Side-chain changes in a minibinder against an archaeal nitroreductase family protein

Target, from Candidatus Bathyarchaeota archaeon: MTILETATSRRTTRKYKQDPVSEDDIRYVLETIRQSPSGSNAQPWQVIIVDDLEVKKAIREASEEGEMAFYESISPERRKGYNAKGLSPSKPLLTEAPVLLVVLGDTTAPNYKPSVWVSIGFAILASEERGLSTVTYTPSDPVLVTVALSAPEGYLVEAILPLGYSDDPKPKEPRKPVEKFTQWNKGGHNSH

Starting binder: SARRRRFQRLARNALRNVRLNRRQLRKTLREDPGDHDRIHLYRRLARAWFRAYVLHVRRARAAQ

Predicted complex (target, then binder):
Amino acid sequence: MTILETATSRRTTRKYKQDPVSEDDIRYVLETIRQSPSGSNAQPWQVIIVDDLEVKKAIREASEEGEMAFYESISPERRKGYNAKGLSPSKPLLTEAPVLLVVLGDTTAPNYKPSVWVSIGFAILASEERGLSTVTYTPSDPVLVTVALSAPEGYLVEAILPLGYSDDPKPKEPRKPVEKFTQWNKGGHNSH
Amino acid sequence: SARRRRFQRLARNALRNVRLNRRQLRKTLREDPGDHDRIHLYRRLARAWFRAYVLHVRRARAAQ
């Protein structure tokens, strides 16, 4: 598959089959992360690979605690808006998916977030190329998940990527044409 | 015991994280006090890791 074909087929997946993910496919994704560029070549990421159900339950519990606190902190009107979008504090995907890749960033490195998110983008495409489905779940309170996992010194959870085969019937959402987000040379210039 | 030693290792990791985040907080307050996001982050992490440290020490003392 070309990179564009992979990007075209990839879609957000929140329901997963129980079928196991091969160690070869996990390694392929990790090797692709390894190739990610980073500021000053700092490579400010760590990945915790989780396939143990009890550990997945601990991650889900910490994540849902943070989500519930977030929902309690916003107005009833904001909660209605989130509910209408199908969002909730419940995160069953974190126990349903056979594997979780917990991607962490080195908080002591300058500008670590952009570098880590480039690696997450690499991981998403590598997963799709292997026929795996995923989504980027960003916990509302990453500190709770970080501590629950006994993360390495200085690291904070940036995202959790479930890996598995899709059981999600939702089609890919439409994308704006390239012209809607591109301009030549300066803002407001539609032609080259 | 193996269980006690495990909780002792978790406590040491938590304490290292407490010390690191307190050091980073002090550095940020000194060198870049307008970076409110980093100040909040390091303060929050230091507190959360301290609570984990206390829990792991208690569990280690209770383990046989």

The binder's two helices initially met a site comprising helical Val143, Thr146 and Val147, strand residue Leu156, nearby Asp141, and loop regions at Thr107–Ala109 and Ser150–Gly154. All structures and binding effects described here were computed, and none was measured. Each candidate was made from the baseline, the best design so far. Changes always refer to the 64-residue binder, and residues numbered above 64 are the target's.

Candidate 1 combined p.Arg16Met, p.Leu41Ile and p.Ala52Val. Arg16 had rested against Glu153, Leu41 against Thr107 and Leu156, and Ala52 had grazed Val147. Predicted affinity was far lower. Val52 met Val147, but Met16 hardly reached Glu153, Ile41 lost Thr107, and Asn13 lost its hydrogen bonds to the Ser150 and Ala151 backbone. Poorer loop contact probably outweighed the added packing.

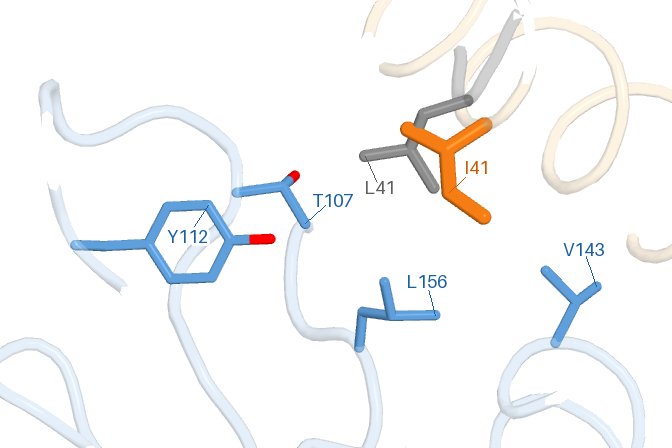
p.Leu41Ile near Thr107 and Leu156, with the old side chain gray, the new one orange and target residues blue. Each close-up shows one of several predicted models, with close polar atoms joined by dashes; only those that persist from model to model count as bonds in the text.

Candidate 2 carried p.Arg16Asn, p.Leu20Lys and p.Tyr42Lys. Arg16 and Leu20 had shared Glu153, Leu20 also touched Thr108 and Gly154, and Tyr42 hydrogen-bonded to the Thr107 backbone. It ranked far lower. No reliable binding position emerged, possibly because both loops lost partners together.

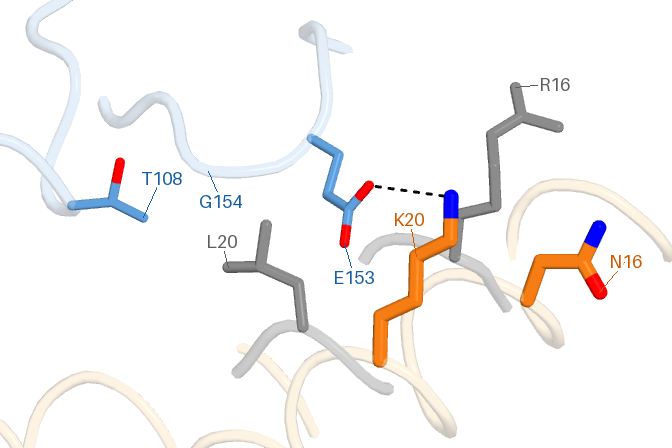
p.Leu20Lys and p.Arg16Asn beside Thr108, Glu153 and Gly154.

Candidate 3 introduced p.Leu20His, p.Arg23His and p.Trp49Phe. Leu20 had bridged the loops, Arg23 had brushed Glu153, and Trp49 had covered Thr146, Val147, Ser150 and Ala151. Predicted affinity was higher, and all three changes entered the baseline. His20 kept Glu153 and Gly154, His23 had no stable partner, and Phe49 kept Thr146 and Val147. Asn17 lost its bond to Gly154, but Asn13 settled against Ser150 and Arg16 formed a salt bridge with Glu153. The smaller ring at 49 may have let that loop fit better, although no change was isolated.

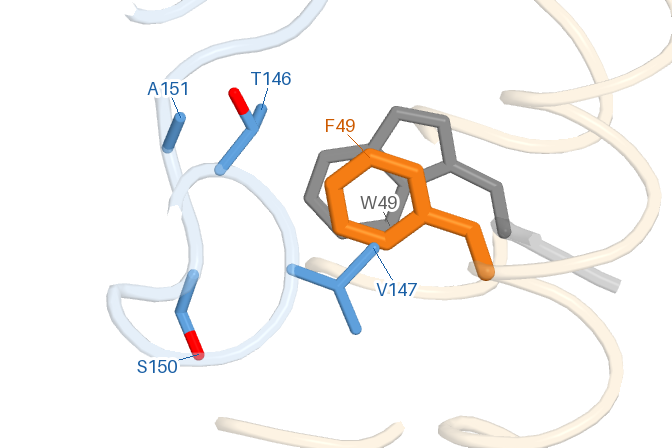
p.Trp49Phe beside Thr146, Val147, Ser150 and Ala151.

In candidate 4, p.Arg38Tyr and p.Tyr42Asn replaced residues bonded to the Thr107 backbone, while p.Phe49Asp replaced the ring on Thr146 and Val147. The ranking fell steeply, and the complex was unresolved. Burying a carboxylate against valine would plausibly be costly.

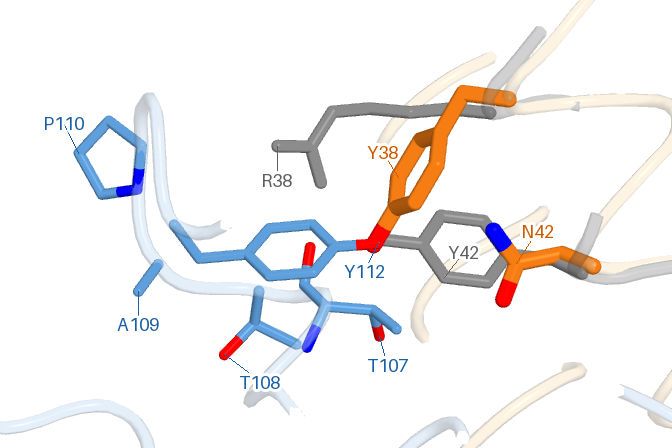
p.Arg38Tyr and p.Tyr42Asn near Thr107–Pro110, overlaid on the earlier pose.

Candidate 5 contained p.Asn17Val, p.Arg44His and the reversion p.Phe49Trp. Asn17 had bonded to the Ala151 backbone and touched Glu153, Arg44 had paired with Asp141 and lain on Val143, and Phe49 had covered the target helix. Predicted affinity was much lower, with no dependable placement. Tryptophan had been accommodated originally, so the polar changes were the likelier cause.

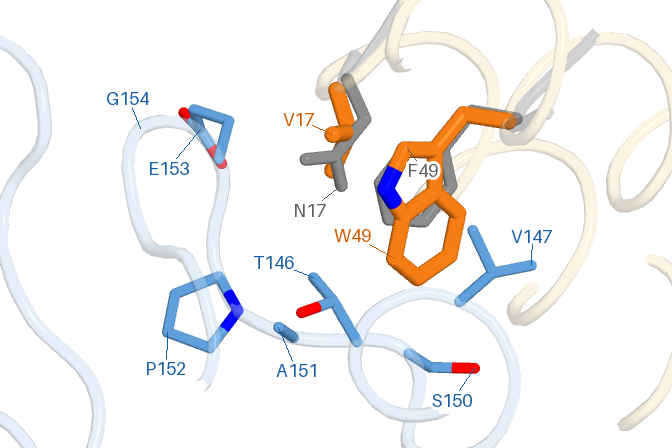
p.Phe49Trp and p.Asn17Val near Val147, Ala151 and Glu153, overlaid on the earlier pose.

Candidate 6 made p.Asn13Arg, p.Asn17Arg and p.Gln24His. The asparagines had bonded to the Ser150–Ala151 backbone, and Gln24 had touched Thr108. It ranked well below the baseline. Arg13 held Ser150 but not Ala151, His24 kept Thr108, and Arg17 added a salt bridge to Glu153. However, Arg16 lost its packing on Glu153 and Phe49 left Thr146, suggesting crowding by the long arginines.

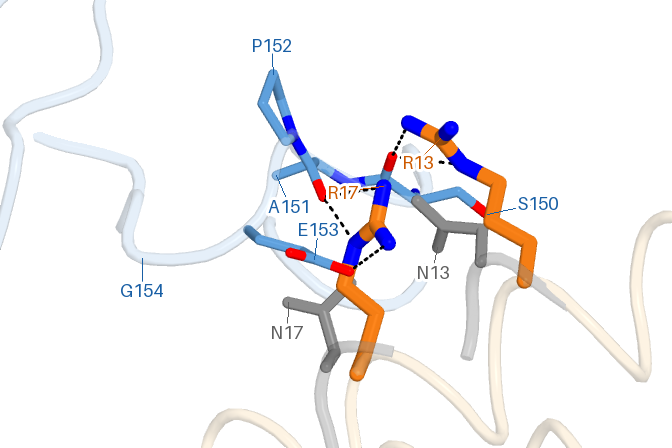
p.Asn17Arg and p.Asn13Arg along Ser150–Gly154.

Candidate 7 brought together p.Leu41Val, p.Tyr42Gln and p.Ala48Ile. Leu41 had spanned Thr107 and Leu156, Tyr42 had bonded to Thr107, and Ala48 had skimmed Val143 and Val147. Predicted affinity dropped sharply, and docking was uncertain. Valine may have been too short at 41, or isoleucine too bulky at 48.

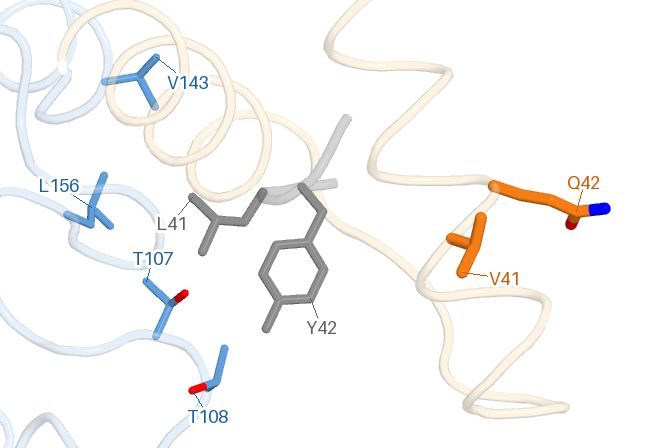
p.Leu41Val and p.Tyr42Gln near Thr107 and Leu156, overlaid on the earlier pose.

For candidate 8, p.Gln24Met, p.Arg38Lys and p.Phe49His altered contacts with Thr108, the Thr107 backbone and Thr146–Val147, respectively. It ranked lower. Met24 and Lys38 preserved their contacts, but His49 kept only Val147. His20 gained a hydrogen bond to Glu153 while Arg16 lost its salt bridge. The more polar ring probably suited the helical patch less well.

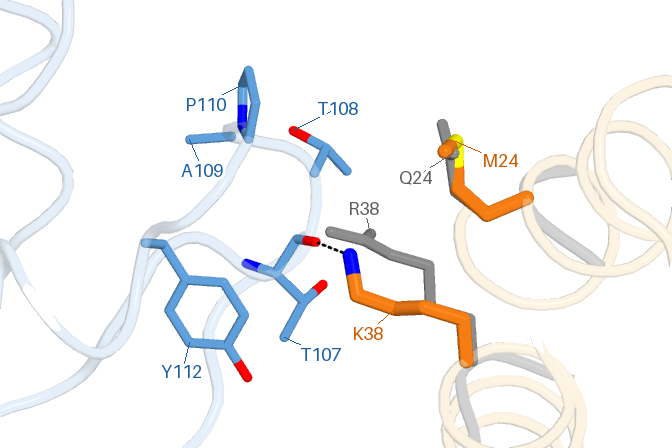
p.Arg38Lys and p.Gln24Met beside Thr107 and Thr108.

Candidate 9 carried p.His20Lys, p.Leu45Met and p.Ala52Phe. His20 had lain on Glu153 and Gly154, Leu45 on Val143 and Leu156, and Ala52 just within reach of Val147. Predicted affinity was lower. Lys20 kept the same partners, Met45 added Thr146 and Phe52 met Val147, but Arg16 left Glu153, a loss that extra packing apparently did not repay.

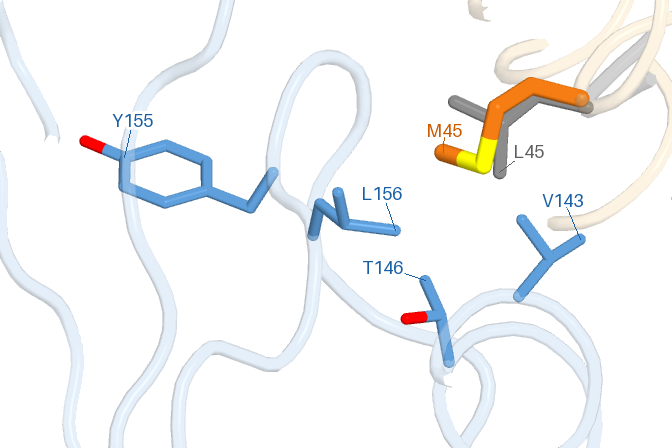
p.Leu45Met among Val143, Thr146 and Leu156.

Candidate 10 combined p.Leu41Met, p.Arg44Met and p.Ala48Ile, where the old residues had touched Thr107 and Leu156, Asp141 and Val143, and, lightly, Val143 and Val147. It ranked far lower. The binder shifted: Ile48 met Val143 and Leu10 reached Val147 and Ala148, but Met41 lost Leu156 and Met44 disengaged. Losing the Asp141 salt bridge probably contributed.

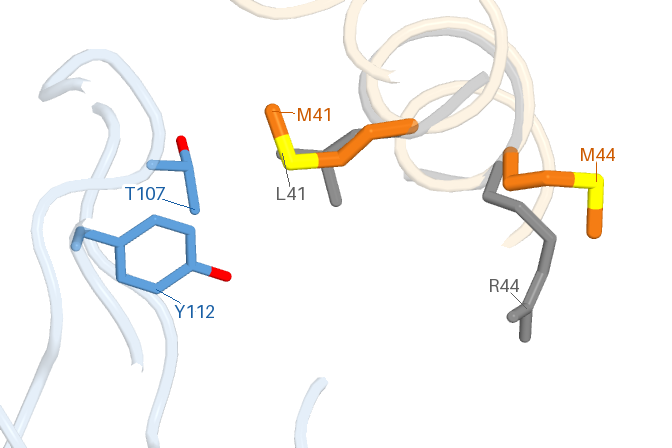
p.Leu41Met and p.Arg44Met near Thr107 and Tyr112, with the old binder overlaid on the new pose.

Candidate 11 comprised p.Leu10Tyr, p.Arg16Ser and p.Ala48Ile. Leu10 had grazed Ser150, Arg16 had paired with Glu153, and Ala48 had sat near the target's valines. Predicted affinity was far lower, and no convincing complex formed. Serine could not replace the charge pairing, and Ile48 had again accompanied a large decline.

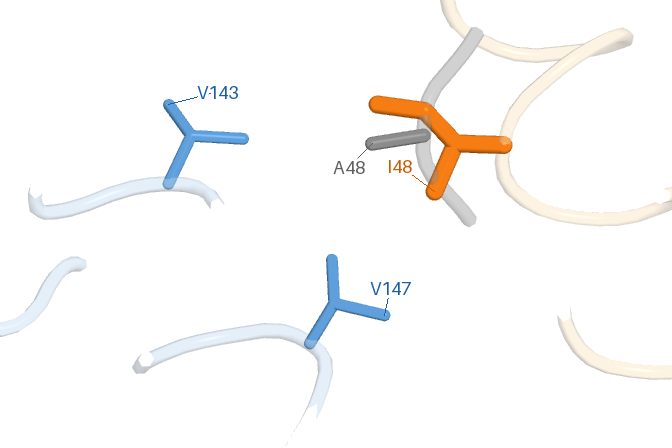
p.Ala48Ile beside Val143 and Val147, overlaid on the earlier pose.

Candidate 12 introduced p.Tyr42Phe, p.His56Tyr and p.Arg59Lys. Tyr42 had bonded to the Thr107 backbone, while His56 and Arg59 had no lasting partners. It ranked higher and became the baseline, retaining all three changes. Phe42 only brushed Thr107 and Thr108, and the binder shifted. Tyr56 covered Leu144 and Val147, Lys59 paired with Glu65, Arg6 paired with the target's Glu61, and Leu10 met Val147 and Ala148. Asn13 gave up its Ser150 and Ala151 backbone bonds. Broader nonpolar coverage flanked by salt bridges likely explained the collective gain.

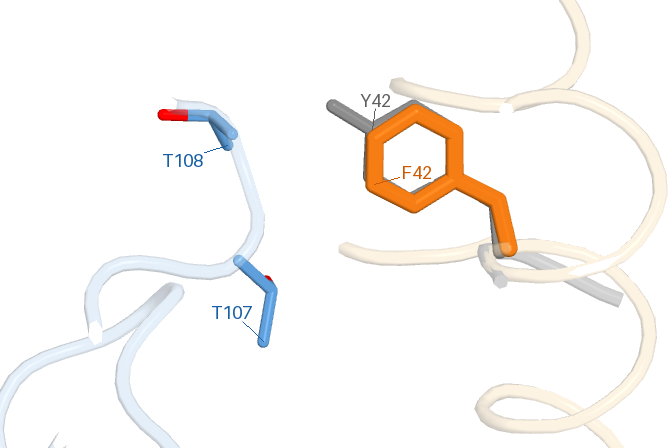
p.Tyr42Phe beside Thr107 and Thr108, with the old binder overlaid on the new pose.

Candidate 13 made p.Arg6Lys, p.Arg38Leu and p.Leu41Arg. Arg6 had paired with the target's Glu61, Arg38 had bonded to the Thr108 backbone, and Leu41 had scarcely reached Thr107 and Tyr112. Predicted affinity was about unchanged, and the baseline stayed. Lys6 kept the salt bridge and Leu38 disengaged. Arg41 bonded to the Thr107 and Ala109 backbone and lay against Tyr112, apparently taking over as the loop's hydrogen-bond donor.

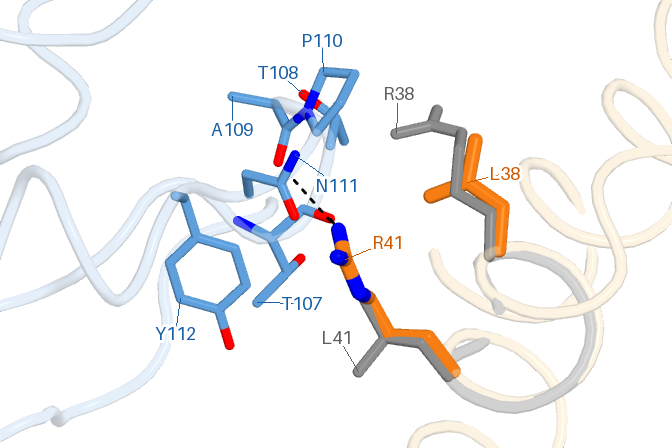
p.Leu41Arg and p.Arg38Leu along Thr107–Tyr112.

Candidate 14 contained p.Arg6Ala, p.Arg16Phe and p.Phe49Leu. Arg6 had held the target's Glu61, Arg16 now lacked a regular partner, and Phe49 had covered Val143, Thr146 and Val147. It ranked far lower and could not be placed reliably, perhaps because a salt bridge and a central ring went together.

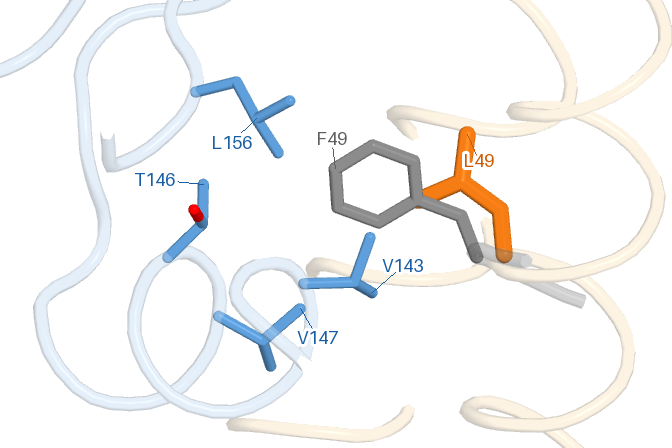
p.Phe49Leu near Val143, Thr146 and Val147, overlaid on the earlier pose.

Candidate 15 carried p.Asn17Ser, p.Ala52Met and p.Leu55Tyr. Asn17 had been free, Ala52 had skimmed Val143 and Leu144, and Leu55 had rested on Glu65 and Leu144. Predicted affinity was lower. The binder sat differently, with Ser17 grazing Glu153 and Gly154, Met52 on Thr146 and Val147, and Tyr55 on Val147. The added bulk may have displaced it.

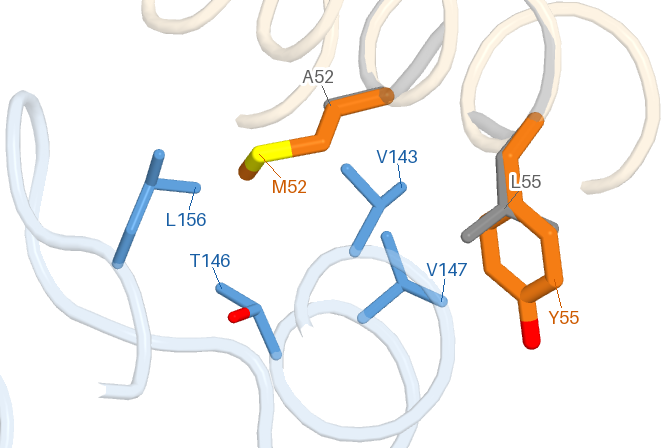
p.Ala52Met and p.Leu55Tyr near Thr146 and Val147, with the old binder overlaid on the new pose.

In candidate 16, p.Arg16His changed an unengaged residue, while p.Gln24Ser and p.Arg38Tyr changed residues that packed against Thr108 and bonded to its backbone, respectively. The ranking was much lower, without a credible arrangement. Unlike candidate 13, it supplied no replacement arginine for this loop, which may have mattered.

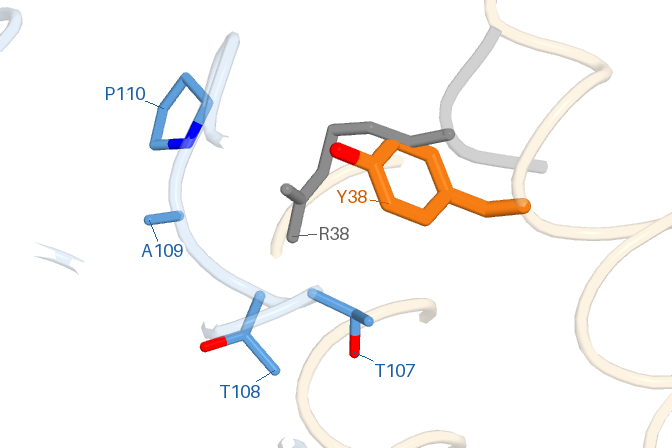
p.Arg38Tyr near Thr107–Pro110, overlaid on the earlier pose.

Candidate 17 combined p.His20Phe, p.His23Arg and p.Ala52Leu. His20 had touched Glu153 and Gly154, His23 nothing consistently, and Ala52 the edges of Val143 and Leu144. It ranked lower. Phe20 added Thr108, Arg23 paired with Glu153, and Leu52 covered Val143, Leu144 and Val147. Yet Leu10 lost Ala148 and Leu55 lost Glu65 and Leu144, as though Leu52 had wedged its neighbors away.

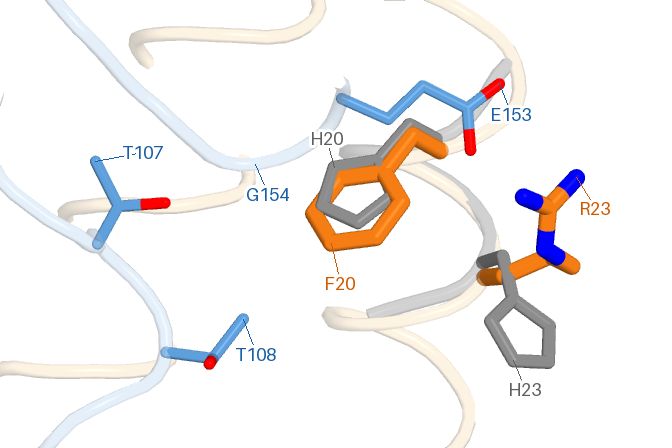
p.His20Phe and p.His23Arg near Thr108, Glu153 and Gly154.

Candidate 18 introduced p.Ala14Val, p.Arg38Val and p.Tyr56Trp. Ala14 had sat on Val147, Arg38 had bonded to the Thr108 backbone, and Tyr56 had covered Leu144 and Val147. Predicted affinity was far lower, and the binder's position was indeterminate. Crowding around Val147 and the missing loop bond were both plausible causes.

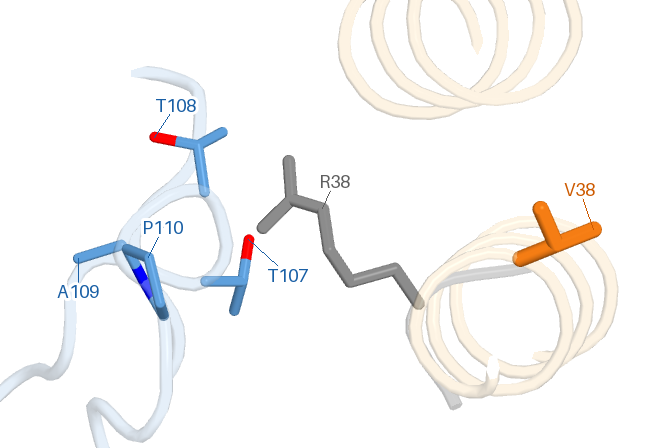
p.Arg38Val near Thr107–Pro110, overlaid on the earlier pose.

Candidate 12 was the best overall, ranking far above the start with a confidently predicted interface. It carried p.Leu20His, p.Arg23His, p.Tyr42Phe, p.Trp49Phe, p.His56Tyr and p.Arg59Lys.

Final binder: SARRRRFQRLARNALRNVRHNRHQLRKTLREDPGDHDRIHLFRRLARAFFRAYVLYVRKARAAQ

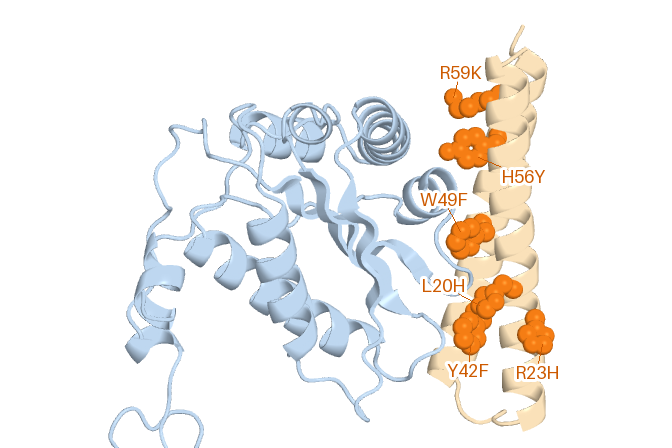
The final complex, with the target pale blue, the binder pale orange and side chains differing from the start as orange spheres.

The predictions favored nonpolar coverage of the target's Val143–Ala148 helix by binder Leu10, Ala14, Phe49, Leu55 and Tyr56, with Leu45 on Thr107 and Leu156. Around that core, they favored positive side chains at binder positions 6 and 59 for the target's Glu61 and Glu65, and an arginine at 38, or possibly 41, for the Thr107–Ala109 backbone. Binder Asn13 supplied hydrogen bonds to Ser150 and the Val147 backbone, His20 covered Glu153 and Gly154, and Gln24 covered Thr108.

They disfavored enlarging binder Ala48 or Ala52, placing polar residues at 49, and replacing the ring at 42 with a polar chain. Every replacement of Arg16 also accompanied a large decline, even once it lacked a steady partner, which the contacts did not explain. Because changes always came in groups, these preferences remained inferences.